# Binder changes at a hydrophobic patch with a charged rim

The site on this carrier domain-containing protein from Eubacteriales mixes two kinds of chemistry. Nonpolar side chains, which favor burial, lie beside carboxylates, which are costly to take out of water without a polar partner. A binder has to accommodate both.

Target sequence: MELKDLIKVIERFIPDYRNSVTDETLLTDLGLSSLDMMILICEIEKIYKIDIDLTMLKNIKTVKDFYAAVIQ

Starting minibinder, 79 residues: LREKLDALLDRIPENPDNLDENSEMGLEIIDEAAEIIEEIPEEEEIEEEEAFEMIKEIFRALNPYPKVRSKLIRRLRSQ

Modelled complex:
């Protein structure tokens, strides 16, 4: 499972986002409410069949950081 | 709120062929799930970690029913 696949999942979740999502994109710049973020995480958990803990997310800033912490 | 979550989870069938997103049961499950999820942030006594775990329980129970799951997500994000 590659980082580019995660980026596609994120882009499909926020089709109104005017910029391209990249590995350097800040998660906070996606403009997601707390609920939207939780829903996105649940979608990622389903696709990758993993369990993502909120403690894993506290120090994560970018898409690349998220991928490294929860998928790899 | 926990009681409502437990009752909802008991209503979701284990057989994936029994839940249609357009049926009366499917629509009721979506409505109840959305109401529960929207109430979670309003509860002062629920910590953020517990709130996330409750939301996970709902989405995991709906994993066998992707159309129901998608309709719930659309409902939640349309508000």
């Amino acid at each position: 499972m590659e980082l580019k696949d995660l980026i596609k999942v994120i882009e499909r979740f926020i089709p109104d986002y005017r910029n391209s999502v990249t590995d350097e994109t800040l998660l906070t710049d996606l403009g997601l409410s707390s609920l939207d973020m939780m829903i996105l995480i649940c979608e990622i958990e389903k696709i990758y069949k993993i369990d993502i803990d909120l403690t894993m997310l506290k120090n994560i800033k970018t898409v690349k950081d998220f991928y490294a912490a929860v998928i790899q | 709120l926990r009681e409502k979550l437990d009752a909802l989870l008991d209503r979701i069938p284990e057989n994936p062929d029994n839940l249609d997103e357009n049926s009366e049961m499917g629509l009721e499950i979506i409505d109840e799930a959305a109401e529960i999820i929207e109430e979670i942030p309003e509860e002062e006594e629920i910590e953020e970690e517990e709130a996330f775990e409750m939301i996970k329980e709902i989405f995991r129970a709906l994993n066998p029913y992707p159309k129901v799951r998608s309709k719930l997500i659309r409902r939640l994000r349309s508000q």

All structures and binding effects described here are computed, and none is measured. The binder's helices 3 and 4, with part of helix 2, cover target L35, M38, I39, C42 and L54, bordered by target D36, E43, E45, K46 and D51. Each design changes the template, meaning the best binder so far, and is compared with it. Residues belong to the binder unless marked as the target's.

## F to N at position 52, K to R at position 56

These helix 3 changes are predicted to impair binding greatly. In the template, F52 rests against target M38, I41 and L54, while K56 pairs with target E45 and D51. The new design cannot be placed reliably, so contacts cannot show which change is responsible.

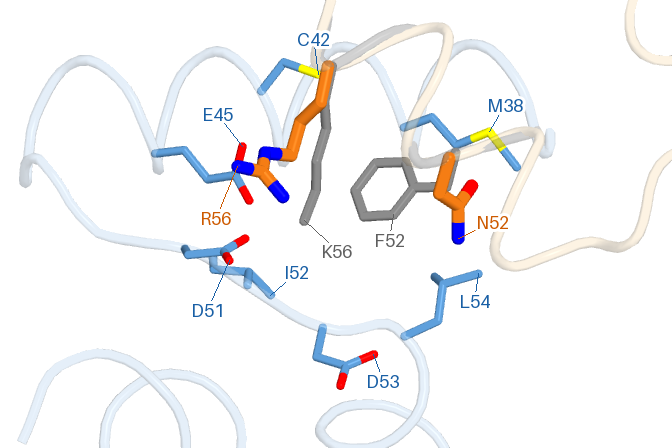
N52 and R56 overlaid on the template's pose near target M38, E45 and D51, with old side chains gray, new ones orange and target residues blue. Each close-up shows one of several predicted models, with close polar atoms joined by dashes; the text follows the consensus of the predictions, so the two can differ.

## I to L at position 46, E to R at position 53, K to R at position 56

This design is a better predicted binder and becomes the template. R53 has no lasting partner, but replacing E53 plausibly relieves repulsion from target D51. R56 keeps the salt bridge to target E45 and the hydrogen bond to the backbone of target I52. Loop residue 46 stays off the interface. No change is isolated.

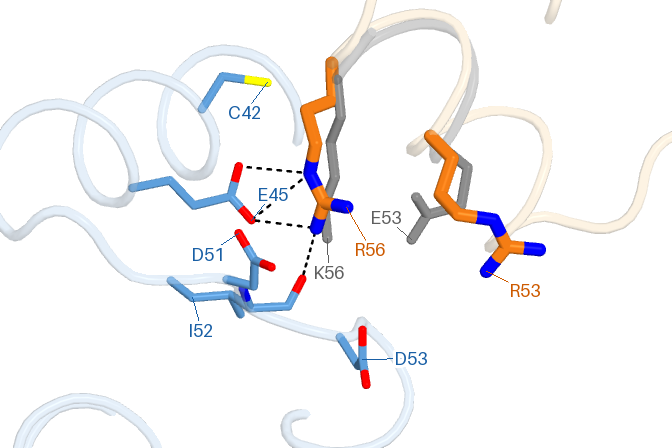
The new R53 and R56 beside target E45, D51 and I52.

## F to L at position 52, F to Y at position 59

The modelled interaction gets much weaker. The smaller L52 no longer reaches target C42 or E45, and E48 and N63 lose their packing. Y59 meets target I39 and C42 as F59 does, though its hydroxyl may suit that nonpolar surface poorly.

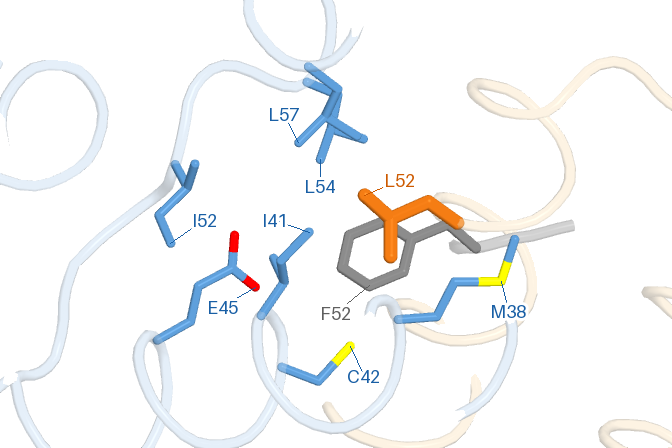
The change to L52, facing target M38, I41 and L54.

## F to W at position 52, R to S at position 69

The pair is computed to be unfavorable. Bulky W52 keeps target M38 and reaches target L57, but gives up the other F52 contacts. On helix 4, serine appears too short to replace R69 against target E43 and K46.

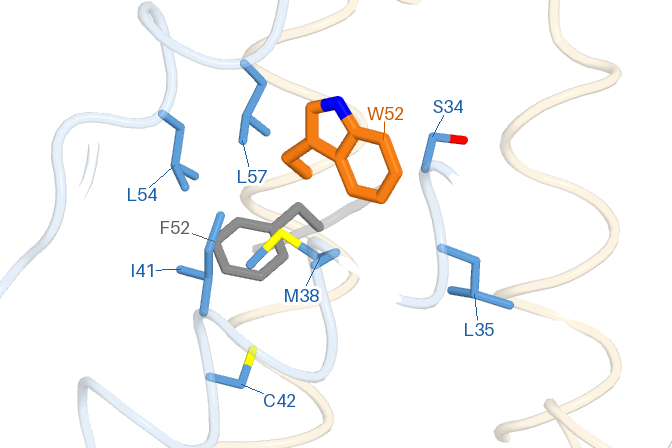
The change to W52, near target M38 and L57.

## E to F at position 49, F to M at position 52, R to A at position 77

The result is a poorer predicted binder. F49 gains packing with target T55, and M52 lies against target M38, L54 and L57. On helix 4, A77 loses the arginine's salt bridge to target D36 and its packing and backbone hydrogen bond with target F13, which may outweigh those gains.

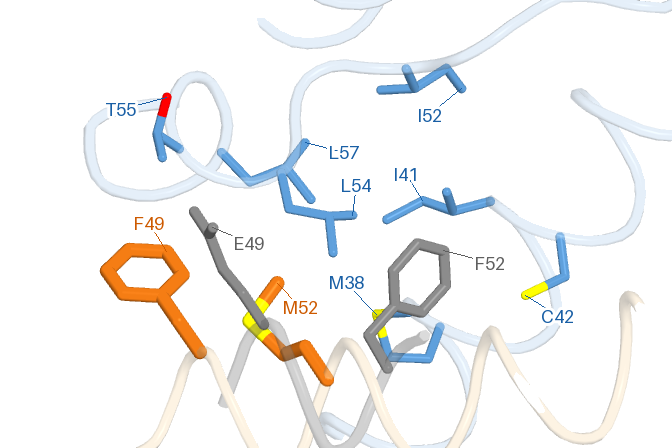
The new F49 and M52 near target M38, L54 and T55.

## I to L at position 36, F to N at position 52, F to M at position 59

Together these are predicted to improve binding, and all enter the template. N52 touches target M38 and L57, M59 keeps only target C42, and L36 on helix 2 has no steady partner. R56 gains packing against target C42 and L54, and L76 against target L35, perhaps because smaller side chains let the helices settle differently.

N52 and R56 also occur together in the first design, so their value seems to depend on the surrounding sequence.

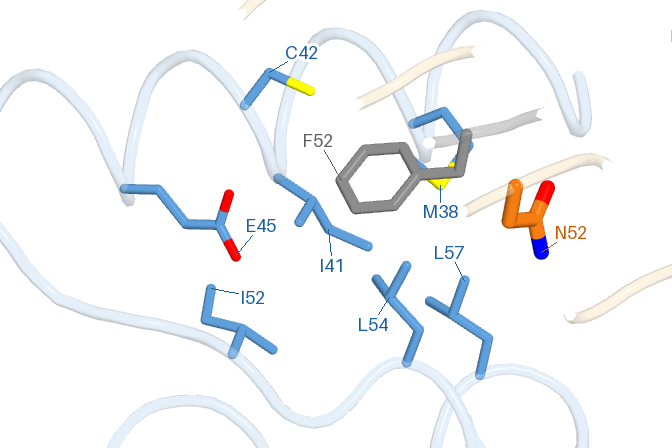
The change to N52, beside target M38 and L57.

## P to I at position 13, P to V at position 41

The modelled interaction gets stronger, and this design becomes the template. Contacts explain little: I13 has no steady partner and V41 only grazes target L35. Proline lacks the backbone NH used in helical hydrogen bonding, so replacing it may stabilize helices 1 and 2.

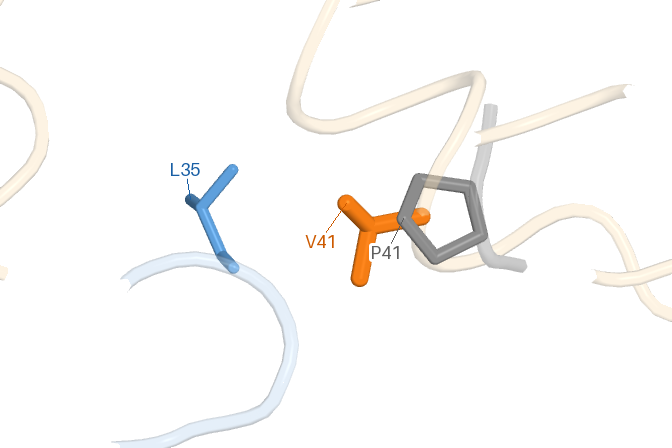
The change to V41, next to target L35.

## R to A at position 60, R to E at position 69, R to Y at position 77

By the model, this design is far less likely to bind, and no dependable complex emerges. The replaced arginines pair with target E45, D51, E43 and D36. Losing them while adding a carboxylate probably spoils the charge match.

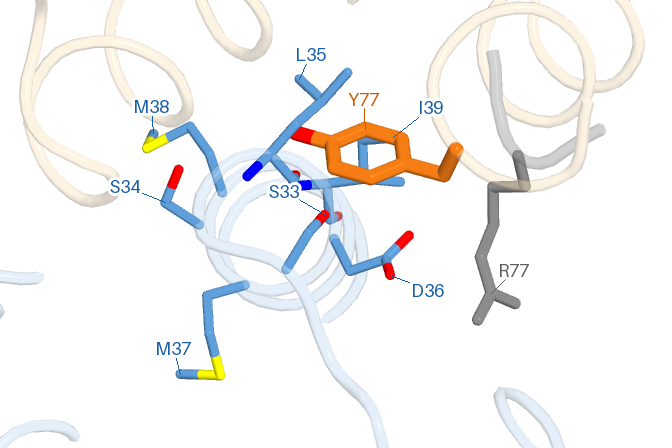
The new Y77 overlaid on the template's pose near target L35, D36 and I39.

## I to V at position 30, R to Y at position 69, R to L at position 77

These changes are computed to be strongly unfavorable. Y69 hydrogen-bonds to target E43 in place of a salt bridge. L77 lies against target F13 and I39 but offers target D36 nothing, and V30 is off the interface. Nonpolar contact seems a poor exchange for charge pairing.

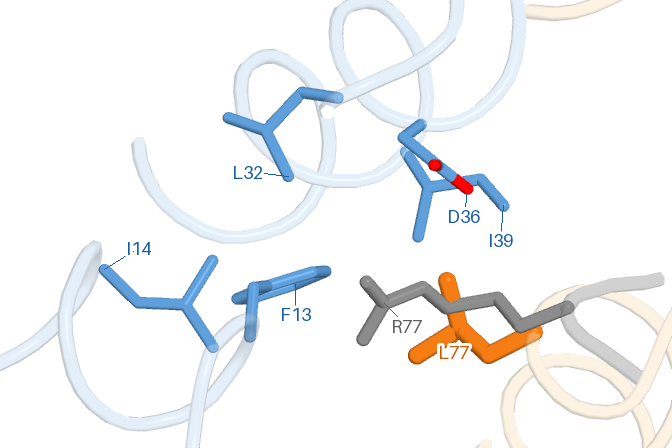
The change to L77, among target F13, D36 and I39.

## E to Y at position 48, R to Y at positions 69 and 77

The tyrosines make a much poorer predicted binder. Y48 on helix 3 reaches target M38, while Y69 and Y77 hydrogen-bond to target E43 and D36, respectively. Both salt bridges disappear, and I37 and I55 leave target L35. Neutral donors apparently do not compensate.

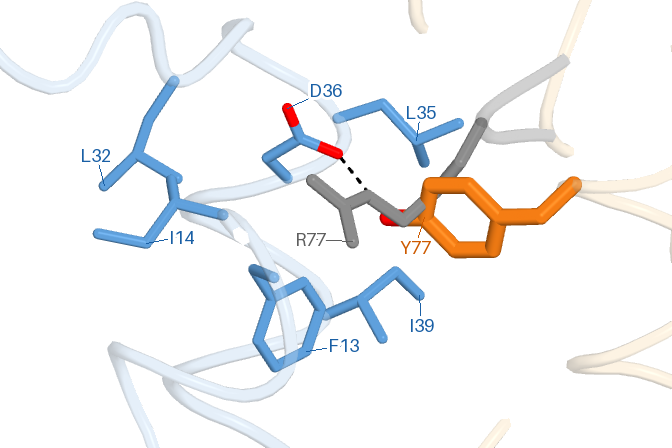
The change to Y77, beside target F13 and D36.

## R to Q at position 56, R to Y at position 69, R to K at position 77

Predicted binding weakens sharply. Q56 keeps hydrogen bonds to target E45 and I52 but forms no salt bridges, and Y69 loses target E43. Although positive, K77 holds neither target D36 nor the backbone of target F13, suggesting that arginine's reach and shape matter too.

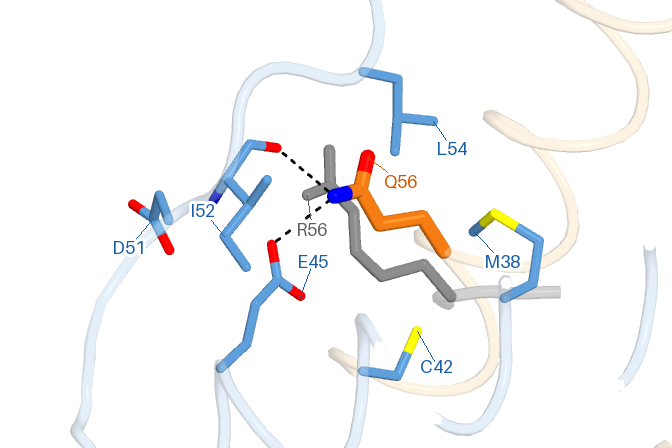
The change to Q56, near target E45, D51 and I52.

## S to T at position 23, N to E at position 52, R to L at position 77

This set is predicted to impair binding severely. Loop residue T23 is off the interface, and E52 still touches target M38. L77 again lacks the arginine's polar bonds, and a new salt bridge from E49 to target K58 does not rescue the design.

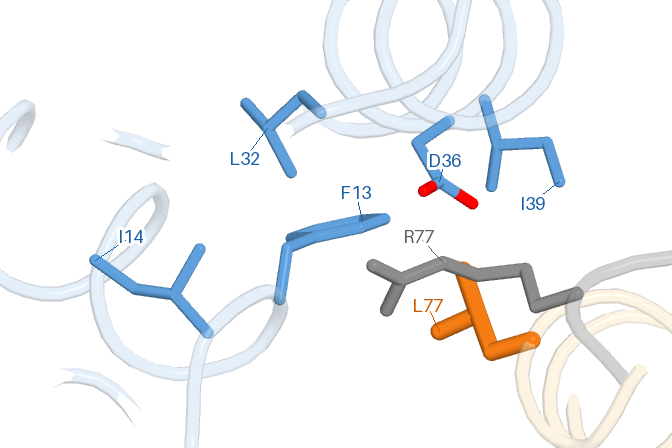
The new L77 beside target F13 and D36.

## V to I at position 41, R to N at position 69, R to E at position 77

Binding becomes far less likely, by the model, and the binder's placement is uncertain. N69 removes the positive partner of target E43, and E77 would face target D36 with a like charge. The effect of enlarging V41, near target L35, cannot be separated.

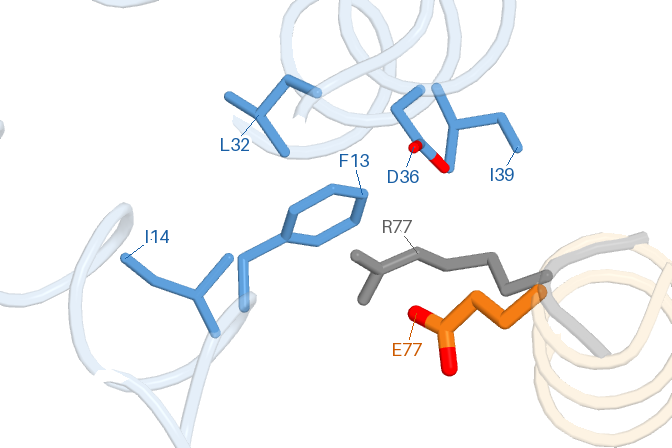
The new E77 overlaid on the template's pose near target F13 and D36.

## E to R at position 49, I to D at position 55, R to F at position 77

The combination is computed to be highly unfavorable and yields no trustworthy complex. E49 only brushes target T55 in the template, but I55 on helix 3 covers target L35, where aspartate would probably be costly to bury. F77 cannot pair with target D36.

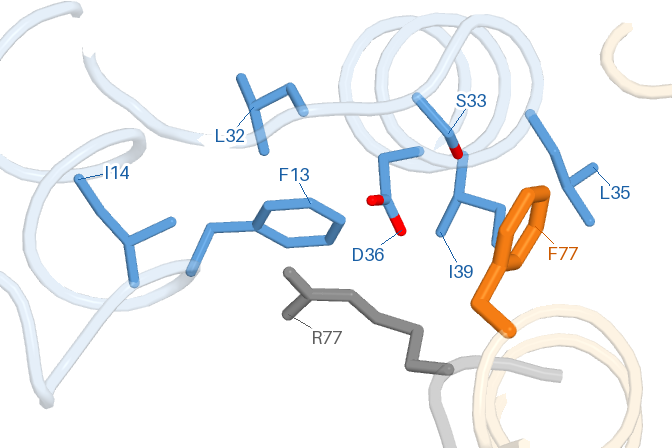
The new F77 overlaid on the template's pose near target F13, L35 and D36.

## E to N at position 49, N to L at position 52, R to M at position 77

The modelled interaction becomes far weaker. N49 hydrogen-bonds to target D53 and L54, and L52 adds target I41 and L54. However, the binder shifts, I37 and I55 leave target L35, and M77 retains only packing with target F13. The local gains seem to cost more elsewhere.

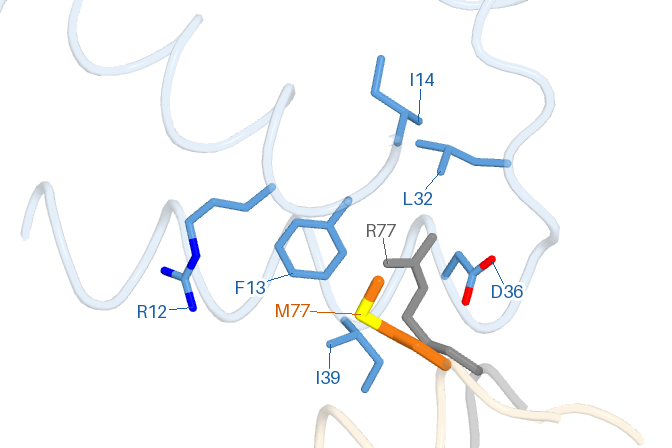
The change to M77, near target F13, D36 and I39.

## R to I at position 69, R to F at position 77

This is a far poorer predicted binder, with no reliable placement. Only the two arginines change, which gives the clearest evidence that this pair matters, presumably through its bonds to target E43, D36 and the nearby backbone.

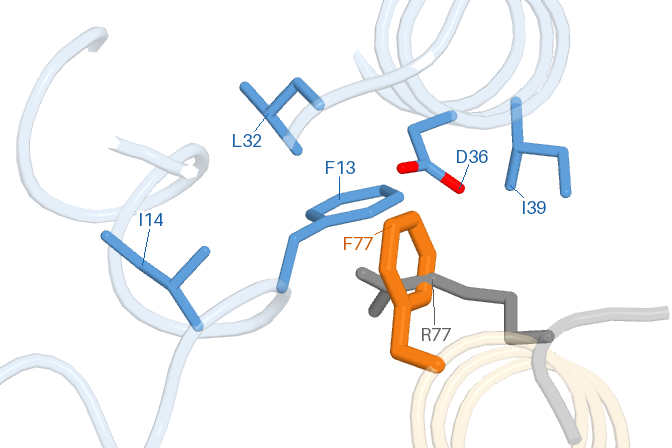
The change to F77, with target F13 and D36.

## M to L at position 59, N to S at position 63, R to L at position 77

These changes are predicted to impair binding. L59 and L77 both add contact with target I39, but the shorter S63 loses target K46, and L77 forfeits the polar bonds to target D36 and F13. Extra hydrophobic coverage again appears insufficient.

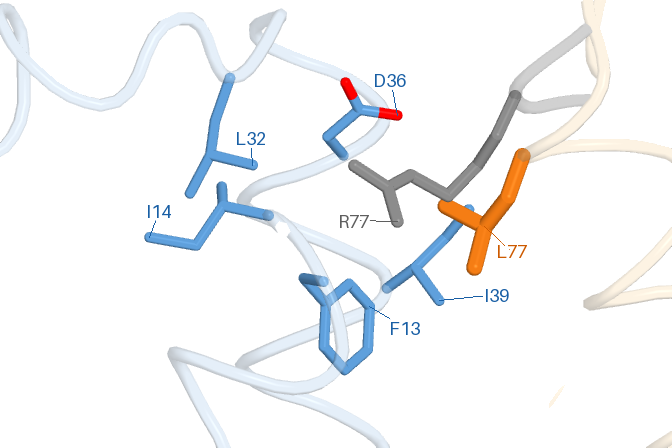
The new L77 near target F13 and I39.

## N to D at position 63, R to K at position 69, L to Y at position 76

The model makes this design much less likely to bind. D63 still touches target K46. K69 keeps the salt bridge to target E43 but loses packing with target K46 and the backbone bond to target C42. Y76 loses target I39, and R56 loses target D51, so several losses may add up.

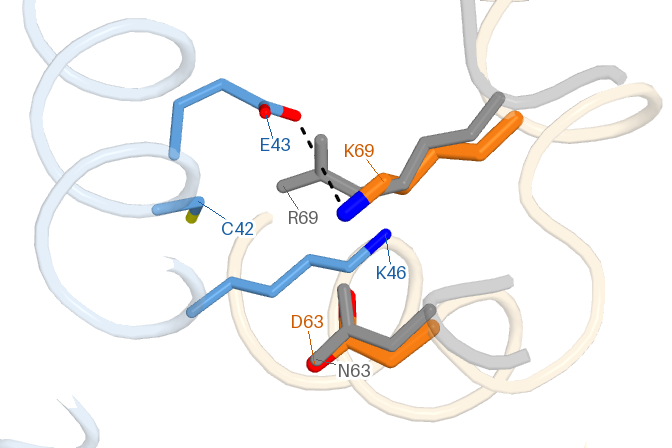
The new D63 and K69 beside target C42, E43 and K46.

## I to Y at position 37, R to K at position 56, I to L at position 73

The computed effect is strongly unfavorable. K56 preserves the arginine's polar bonds, and L73 adds target L35 while keeping target I39. Yet Y37 only skims target L35, I55 leaves it, and R69 loses its backbone bond to target C42. Disturbed packing is plausible, though the contacts only partly explain so large a drop.

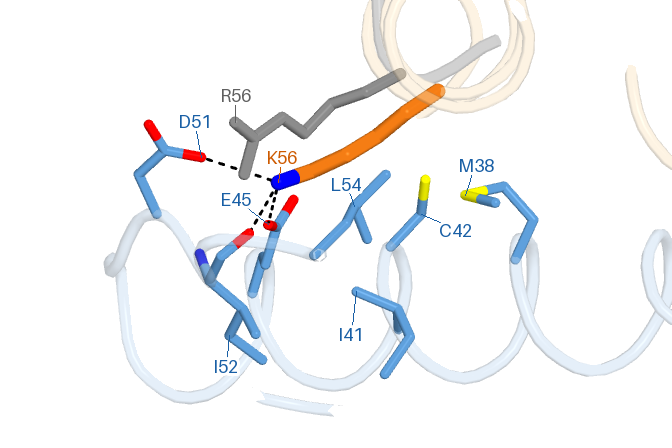
The change to K56, near target M38, E45 and D51.

## What this target wants from a binder

The best design is the template reached by replacing the prolines at positions 13 and 41. It carries I13, L36, V41, L46, N52, R53, R56 and M59, and is a far better predicted binder than the start, with a confidently modelled interface.

Final sequence: LREKLDALLDRIIENPDNLDENSEMGLEIIDEAAELIEEIVEEEELEEEEANRMIREIMRALNPYPKVRSKLIRRLRSQ

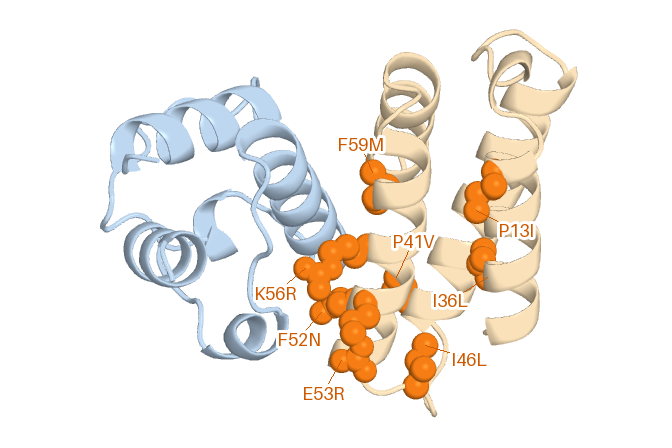
The final complex, with the target pale blue, the binder pale orange and side chains that differ from the start as orange spheres.

The predictions favor arginines along the acidic rim: R56 and R60 for target E45 and D51, R69 for target E43, and R77 for target D36. R56, R69 and R77 also bond to the target's backbone. Every design replacing R69 or R77 fares worse, even with lysine, although neither is changed alone.

Over the nonpolar patch, they favor medium-sized hydrophobic side chains: I37, I55, I73 and L76 across target L35 and I39, and M59 at target C42. N52 and N63 add compact, neutral contacts with target M38 and K46, though position 52 depends on context. The predictions argue against acidic residues facing the target's carboxylates, added aromatic bulk, the prolines at positions 13 and 41, and trading salt bridges for more hydrophobic contact.